The target was an unannotated protein from Rhodoluna, or possibly one domain of it: MSKPSVLFICVHNAGKSQTAEALMKHLVGDEITVYSAGTGPDEKLAADAVLALAEIGVEVTDQFPKAIDEAILKSVDRVVILGDQAKVESIEGMKAEIETWLIIEPKEMGIQGEQRAAMVRDEILERVEQLAEELLG

The starting binder was an antibody Fv with a heavy chain (HC) and a light chain (LC): VH: QITLKESGPTLVKPTQTLTLTCTVSGFSLRYFDVNWIRQPPGKALEWLGVIRVVRGPLYNAAFMSRLTITKDNSKNQVVLTMNNMDPVDTATYYCARSVGGGTKMVFAYWGQGTLVTVSS VL: DIQMTQSPSSLSASVGDRVTITCKASQDISDELAWYQQKPGKAPKLLIYDASTRYTGVPDRFSGSGYGTDFTFTISSLQPEDIATYFCQQYYSTPLTFGQGTKLEIK

Here is the predicted structure of the unmutated complex.
């Protein structure tokens, strides 16, 4: 049986998609091959996202912002865009249809401070847990 | 500070059902799996099973016909239930958490253990 | 199930001695092997994982090596507080299995 695989995408690959990658690796280890990428990657990870993960005992190692690799996009079992800002076109030969997870935006709700990153982390965790269940099923 | 603590100690009679509660602190069951491991007097440790964040419980096949592991995240509790206890089930029972997440099941955090004695 | 066989079953040594304990897996487990110390009436204490990685706070005199089926745990210079039972654990596959232990005594 081939190992399941997923690509998480956002714009900067600094916060949301990195959080999804870190959380899935934490929950299921190497039972799922996990990638993340951005449509316009930043230079470094978002500090608030890293701190929010550390608060629950999840360390981020060997992760960095990077652009979408077309070979990975073609080969993974699931492709997930986090939020509504990243635009990704399907390409010939893809195995997966592109999915979108609409993730809460606490700043649009007037929520400030470290609570924001924790709220985003927790919603991503719920979605990642469900996806892991589906993939390992 | 990460802690786990088993209820007990417990005396049960043969054929009765054992129920043990592991109460955790310093981490959340929302993010981490918890394992049950027992040690009969003078013998090797035996892994009983794990209650996972993803996919729920996984049991050692040797015990799975009479073993149930459940949890309540809001109460920070993991519950082991084992039916049809026999004197050979006399052991110290531990709950334990791995070093980190994922499937690397290496246990850095252990409860103090609870003695379960099965006798008539 | 993967069986873990330790040798020796017991060992007596002097303070300052080099102590070696071996663990053999019934099948290839890569490096997914941990070593624990257990004192009477206490929960096990993790010393080594991934065959050779020392857990946080574990003294340098404890080390491990091996890959595949044959693993070695070493105490480079035995100390009085090292009196305990030592055992290995594989985490390559479930059910997780443990060695029967090596009881270490000081002469």
């Amino acid at each position: 049986m081939s190992k399941p695989s997923v690509l998480f995408i956002c714009v900067h690959n600094a916060g949301k998609s990195q959080t999804a990658e870190a959380l899935m690796k934490h929950l299921v280890g190497d039972e799922i091959t996990v990638y993340s990428a951005g449509t316009g990657p930043d230079e470094k990870l978002a500090a608030d996202a890293v701190l929010a993960l550390a608060e629950i005992g999840v360390e981020v190692t060997d992760q960095f912002p990077k652009a979408i690799d077309e070979a990975i996009l073609k080969s993974v079992d699931r492709v997930v865009i986090l939020g509504d800002q990243a635009k990704v076109e399907s390409i010939e030969g893809m195995k997966a249809e592109i999915e979108t997870w609409l993730i809460i935006e606490p700043k649009e709700m007037g929520i400030q401070g470290e609570q924001r990153a924790a709220m985003v982390r927790d919603e991503i965790l719920e979605r990642v847990e469900q996806l892991a269940e589906e993939l390992l099923g | 500070q990460i802690t786990l603590k088993e209820s007990g100690p417990t005396l049960v009679k043969p054929t009765q059902t054992l129920t043990l509660t592991c109460t955790v602190s310093g981490f959340s069951l929302r993010y981490f799996d918890v394992n049950w491991i027992r040690q009969p007097p003078g013998k090797a440790l035996e892994w009983l099973g794990v209650i996972r964040v993803v996919r729920g419980p996984l049991y050692n096949a040797a015990f799975m016909s009479r073993l149930t592991i459940t949890k309540d995240n809001s109460k920070n509790q993991v519950v082991l239930t084992m039916n049809n206890m026999d004197p050979v089930d006399t052991a110290t029972y531990y709950c334990a958490r791995s070093v980190g997440g994922g499937t690397k099941m290496v246990f850095a955090y252990w409860g103090q253990g609870t003695l379960v004695t099965v006798s008539s | 199930d993967i069986q873990m066989t330790q040798s020796p079953s017991s060992l007596s040594a002097s303070v300052g001695d080099r102590v070696t304990i071996t663990c053999k897996a019934s099948q290839d487990i890569s490096d997914e092997l941990a070593w624990y110390q257990q004192k009477p009436g206490k929960a096990p204490k993790l010393l080594i994982y991934d065959a050779s990685t020392r857990y946080t706070g574990v003294p340098d005199r404890f080390s491990g090596s091996g890959y595949g089926t044959d693993f070695t745990f070493t105490i480079s210079s035995l100390q009085p507080e090292d009196i305990a039972t030592y055992f290995c654990q594989q985490y390559y596959s479930t059910p997780l299995t443990f060695g029967q232990g090596t009881k270490l005594e000081i002469k």

The site combined a largely nonpolar helical surface, including target His26, Leu27, Val28, Ile56, Leu125, Ala132 and Leu136, with the acidic Glu31, Glu129 and Glu133. The binder met it through its HC loops: CDR-H1 lay against His26 and Ile56, CDR-H2 covered Leu27 and reached Glu31, and CDR-H3 bonded to the His26 backbone. Binder residues are marked HC or LC and numbered sequentially along each chain, while unmarked residues belong to the target. All structures were computed models, and all outcomes were predictions rather than measurements.

The first mutant carried LC Y92D, at a CDR-L3 tyrosine that made no lasting contact with the target. With this swap in place, predicted binding was stronger than for the starting design, and the mutant became the current lead. The aspartate made no lasting contact either, so the contacts did not explain the gain.

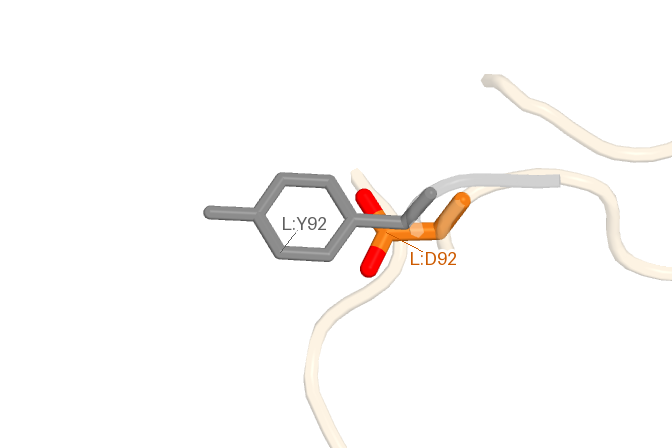
LC Y92D is shown with the old side chain gray and the new one orange, with no target residue (blue in other close-ups) near enough to draw. Throughout, dashed lines are the polar contacts of just the one model drawn; only those that persist from model to model count as bonds in the text.

LC L96P replaced a CDR-L3 leucine that also had no stable partner on the target. Introduced into the current lead, it did not appreciably alter modelled binding and was not kept. The proline stayed out of the interface, although HC Thr103 gained a hydrogen bond to Asp30.

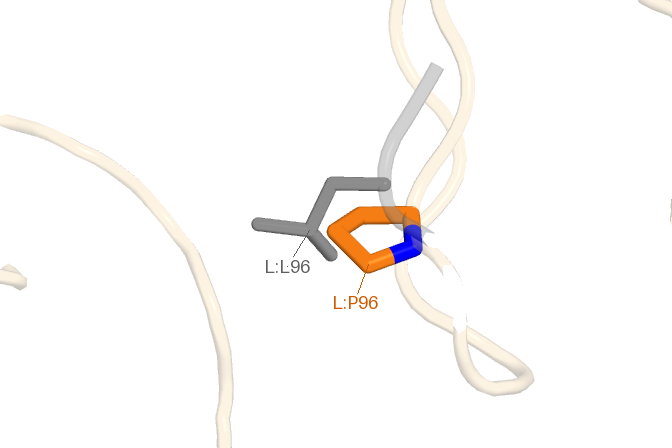
LC L96P is shown with no target residue in drawing range.

HC R55S removed a CDR-H2 arginine that formed a salt bridge with Glu31, made a backbone hydrogen bond to Glu133 and rested against Leu136. The swap rendered the binder far less potent in the prediction and was dropped. No reliable binding arrangement emerged, plausibly because serine offered neither the charge nor the reach of arginine.

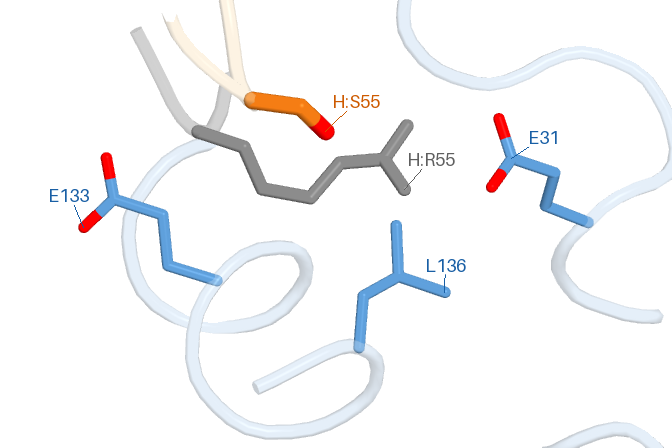
HC R55S is shown with target Glu31, Glu133 and Leu136.

HC Y31R changed a CDR-H1 tyrosine that lay against Ile56 and Leu125 and made a backbone hydrogen bond to His26. It left the predicted hold on the target far looser, and the current lead stood. The mutant could not be placed with confidence, but a charged group was probably ill suited to those nonpolar neighbours.

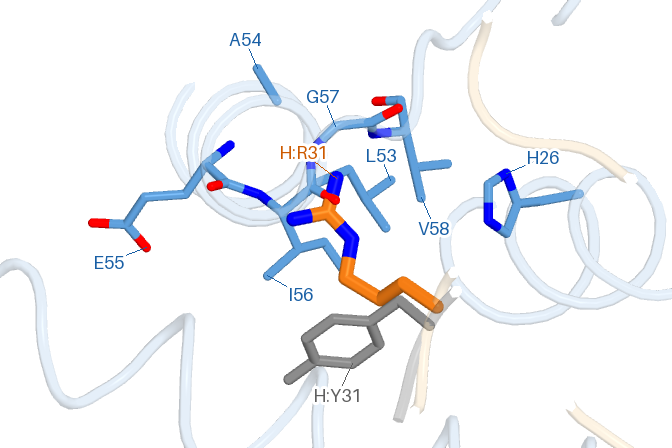
HC Y31R is overlaid on the earlier design's pose, with target residues including His26, Ile56 and Gly57.

HC V53F put an aromatic ring in place of a CDR-H2 valine that touched Leu27. The effect was a large drop in expected affinity, and the swap was discarded. The model settled on no dependable pose, which suggested that the space beside Leu27 could not take the ring.

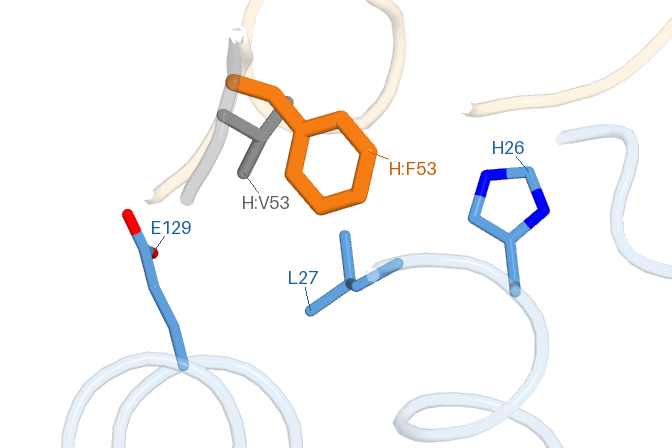
HC V53F is overlaid on the earlier design's pose, with target His26, Leu27 and Glu129.

HC G102N added a side chain to a CDR-H3 glycine whose backbone was hydrogen-bonded to that of His26. With asparagine in place, computed binding was stronger, and this mutant became the current lead. The backbone bond survived, the asparagine met Leu27, and HC Thr103 now touched Asp30 and bonded to its backbone. The loop had probably become better seated.

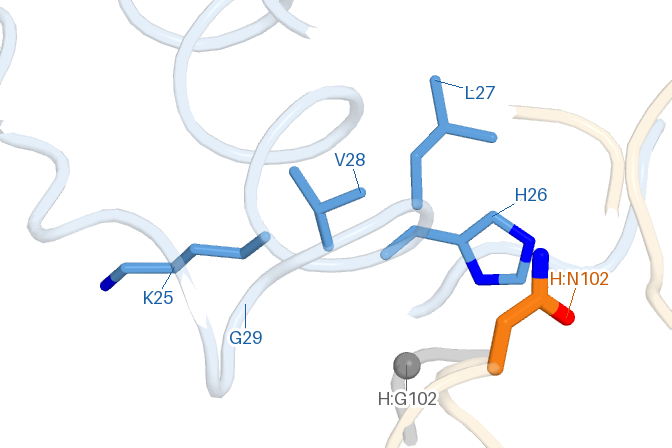
HC G102N is shown with target Lys25 through Gly29.

HC N102E then replaced that asparagine, with its bond to His26 and its contact with Leu27. In the current lead, the swap severely impaired predicted binding, so asparagine stayed. No trustworthy pose was found. A longer, negatively charged side chain may have been unwelcome at a site already rich in carboxylates.

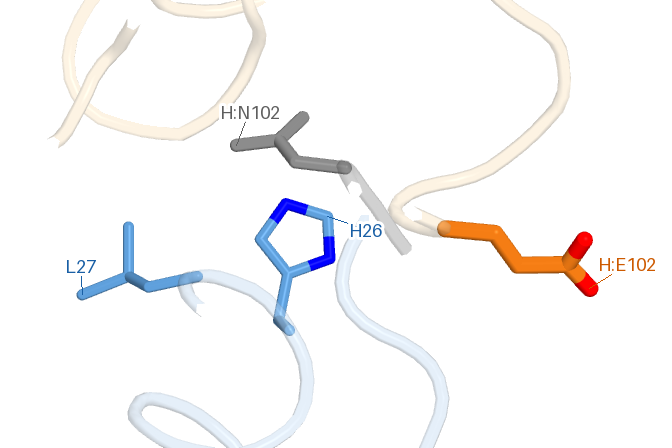
HC N102E is shown with target His26 and Leu27.

HC G100Y enlarged another CDR-H3 glycine, one that only grazed His26. It made the binder less potent in the model and was not retained. The tyrosine merely brushed His26 and Glu59, so it likely cost the loop some conformational freedom while burying little in return.

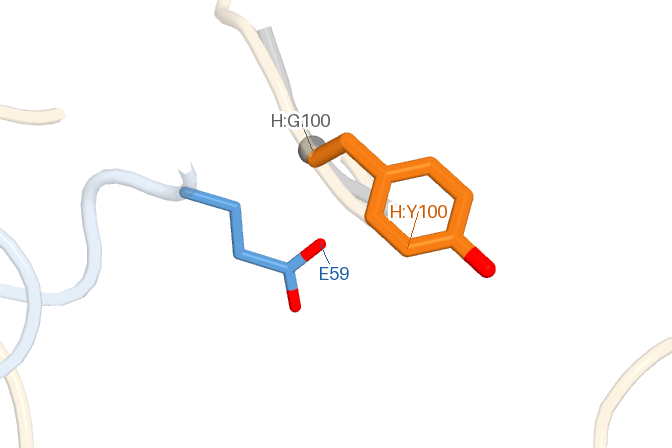
HC G100Y is shown with target Glu59.

HC R55F exchanged the arginine that engaged Glu31, Glu133 and Leu136 for phenylalanine. It left the modelled grip much looser than that of the current lead and was rejected. The ring lay against Glu133 and Leu136, but the salt bridge and backbone hydrogen bond were gone, and HC Val54 lost touch with Ala132 and Glu133. Nonpolar bulk apparently could not replace the polar anchoring of this loop.

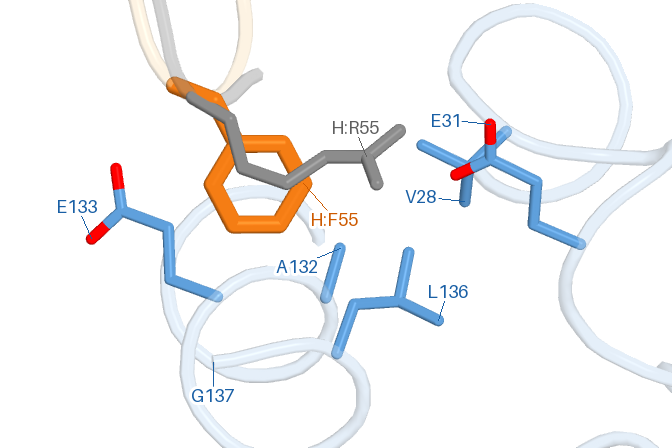
HC R55F is shown with target residues including Glu31, Ala132, Glu133 and Leu136.

One mutant combined HC R30Y and HC V54Y. The arginine had touched Leu125 and paired with Glu129, while the valine had nestled among Leu27, Val28, Ala132 and Glu133. Together the swaps sharply lowered predicted affinity, and neither was kept. The mutant had no well-defined pose. Crowding at the valine's seat was a plausible cause, but the two effects could not be separated.

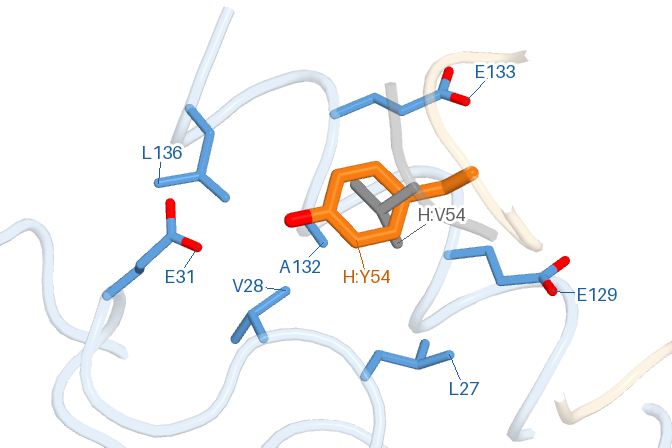
HC V54Y is shown with target residues including Leu27, Val28, Ala132 and Glu133.

HC V53L lengthened the valine beside Leu27. With leucine there, expected binding was weaker than for the current lead, and valine remained. The leucine still reached Leu27 and HC Tyr31 gained a hydrogen bond to Asp122, but HC Thr103 lost its packing against Asp30 and its bond to that residue's backbone. As with phenylalanine, extra bulk seemed to disturb the fit, though less severely.

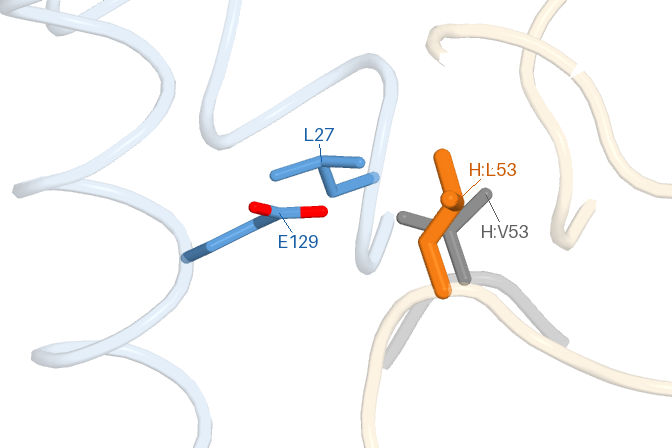
HC V53L is shown with target Leu27 and Glu129.

HC R55N substituted a neutral amide for the arginine that spanned Glu31, Glu133 and Leu136. Placed in the current lead, it impaired computed binding and was set aside. The asparagine only skimmed Glu133 and Leu136. It cost less than serine or phenylalanine had, but all three results pointed to a need for a long, positively charged side chain.

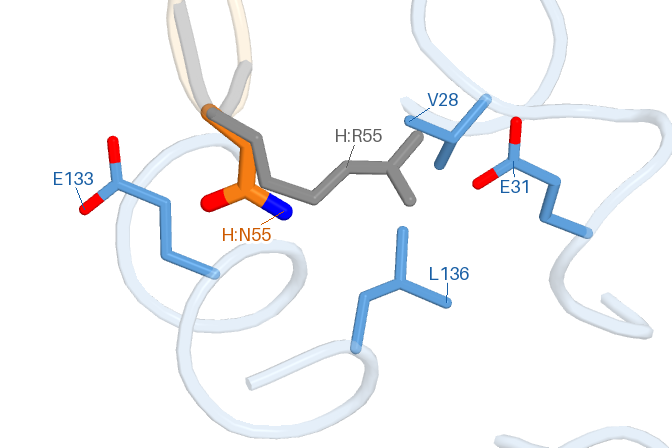
HC R55N is shown with target Val28, Glu31, Glu133 and Leu136.

HC T103S trimmed a CDR-H3 threonine that touched Val28, Asp30 and Glu31 and hydrogen-bonded to the side chain and backbone of Asp30. The binder was predicted to be about as potent as before, and threonine was retained. Serine kept the contacts with Val28 and Asp30 and the bond to the Asp30 backbone, suggesting that the lost interactions contributed little.

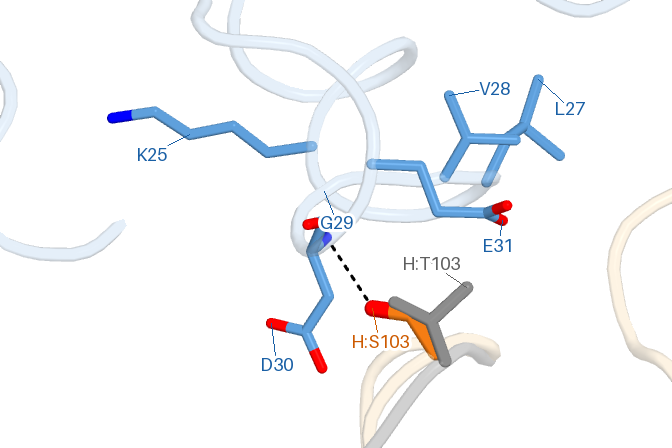
HC T103S is shown with target residues including Val28, Asp30 and Glu31.

HC F32Y was paired with LC Y55F. The CDR-H1 phenylalanine had rested on His26 and Gly57, whereas the CDR-L2 tyrosine had no persistent target contact. The pair left the modelled hold essentially as it was and was not carried forward. HC Tyr32 stayed against His26 and bonded to the backbone of Ile56 and Gly57, HC Tyr31 gained a bond to Asp122, and LC Phe55 remained unengaged. The new hydrogen bonds may only have repaid the cost of displacing water.

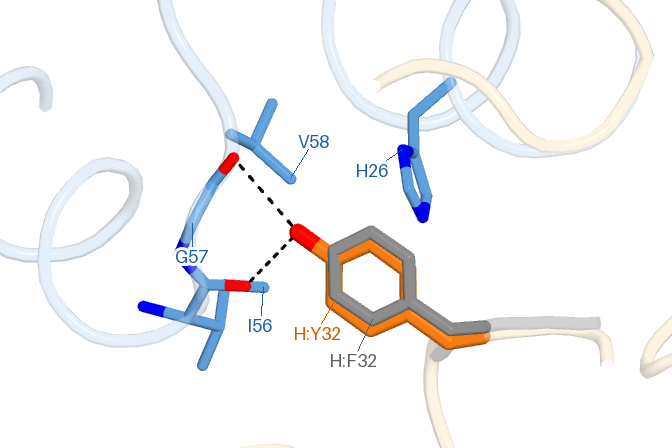
HC F32Y is shown with target His26, Ile56, Gly57 and Val58.

HC Y31G and HC F32Y together altered the adjacent rings that covered His26, Ile56, Gly57 and Leu125. Expected affinity fell steeply, and the current lead was unchanged. No convincing complex was obtained. Because HC F32Y had been tolerated in the previous pairing, the glycine was the likelier cause, through lost packing or a more flexible loop.

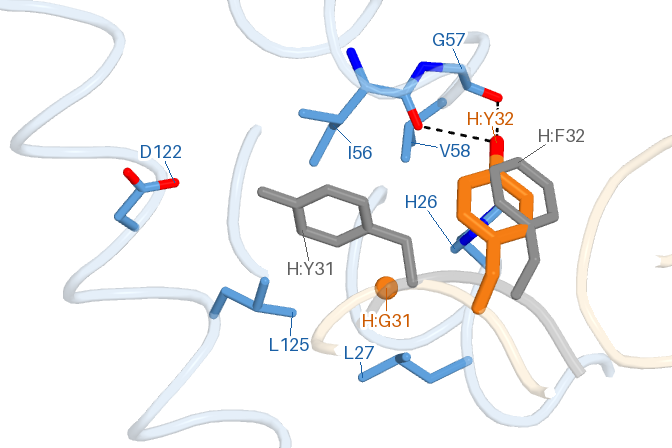
HC Y31G and HC F32Y are shown with target residues including His26, Ile56, Gly57 and Leu125.

HC Y31V and HC F32W changed the same tyrosine, on Ile56 and Leu125, and the same phenylalanine, on His26 and Gly57. With both in place, predicted binding was stronger, and the mutant became the current lead. HC Val31 kept the backbone bond to His26 and touched His26 and Ile56, while HC Trp32 covered His26 and Gly57 and bonded to the Ile56 backbone. Elsewhere, HC Val53 reached Glu129, HC Thr103 met Gly29 but lost its bond to the Asp30 backbone, and HC Arg30 let go of both Leu125 and Glu129. A closer fit around His26 may have outweighed these losses, though neither swap could be credited alone.

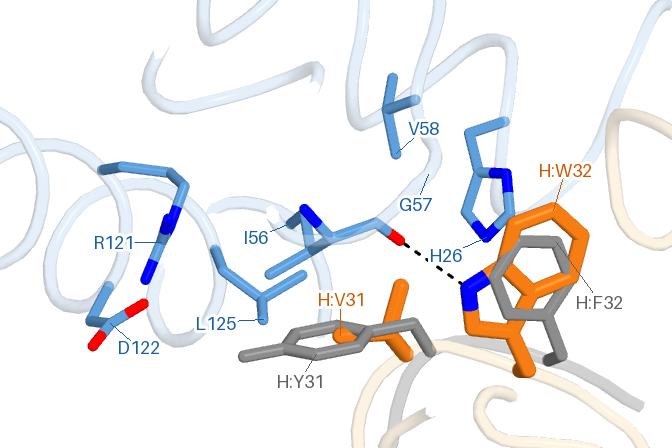
HC Y31V and HC F32W are shown with target residues including His26, Ile56, Gly57 and Leu125.

That mutant was the best design overall. It carried LC Y92D, HC G102N, HC Y31V and HC F32W, and was predicted to bind far better than the starting Fv, through a confidently modelled interface.

Its sequence was: VH: QITLKESGPTLVKPTQTLTLTCTVSGFSLRVWDVNWIRQPPGKALEWLGVIRVVRGPLYNAAFMSRLTITKDNSKNQVVLTMNNMDPVDTATYYCARSVGGNTKMVFAYWGQGTLVTVSS VL: DIQMTQSPSSLSASVGDRVTITCKASQDISDELAWYQQKPGKAPKLLIYDASTRYTGVPDRFSGSGYGTDFTFTISSLQPEDIATYFCQQYDSTPLTFGQGTKLEIK

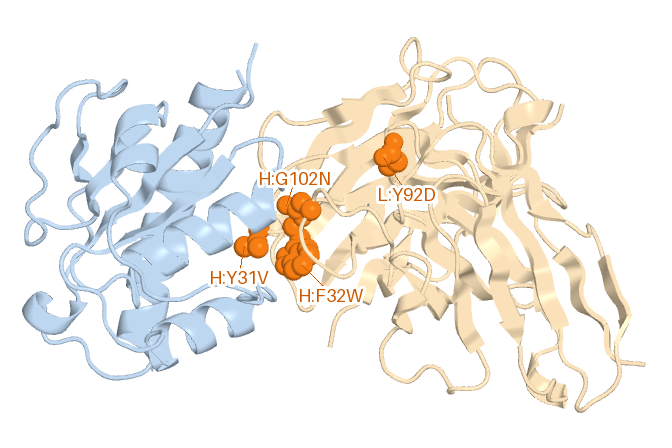
The whole final complex is shown with the target pale blue, the binder pale orange and the side chains that differ from the start as orange spheres.

The predictions favored an interface carried by the three HC loops. In CDR-H2, they called for arginine at HC 55 to pair with target Glu31 and a compact valine at HC 53 beside Leu27. Valine also seemed well suited to HC 54, although it was changed only alongside another swap. In CDR-H1, they favored an uncharged side chain able to pack against Ile56 at HC 31 and an aromatic ring over His26 at HC 32, with valine and tryptophan the best pair tried. In CDR-H3, they preferred asparagine at HC 102, with its backbone bond to His26 intact, and accepted either threonine or serine at HC 103. Aspartate at LC 92 helped for no visible reason.

The changes to avoid, by the same predictions, were removing the arginine at HC 55, adding bulk at HC 53 or HC 100, placing glutamate at HC 102, putting arginine or probably glycine at HC 31, and introducing tyrosines at HC 30 and HC 54 together. Polar contacts were not of equal worth: the best design did without the salt bridge to Glu129, whereas every replacement of the arginine facing Glu31 weakened predicted binding.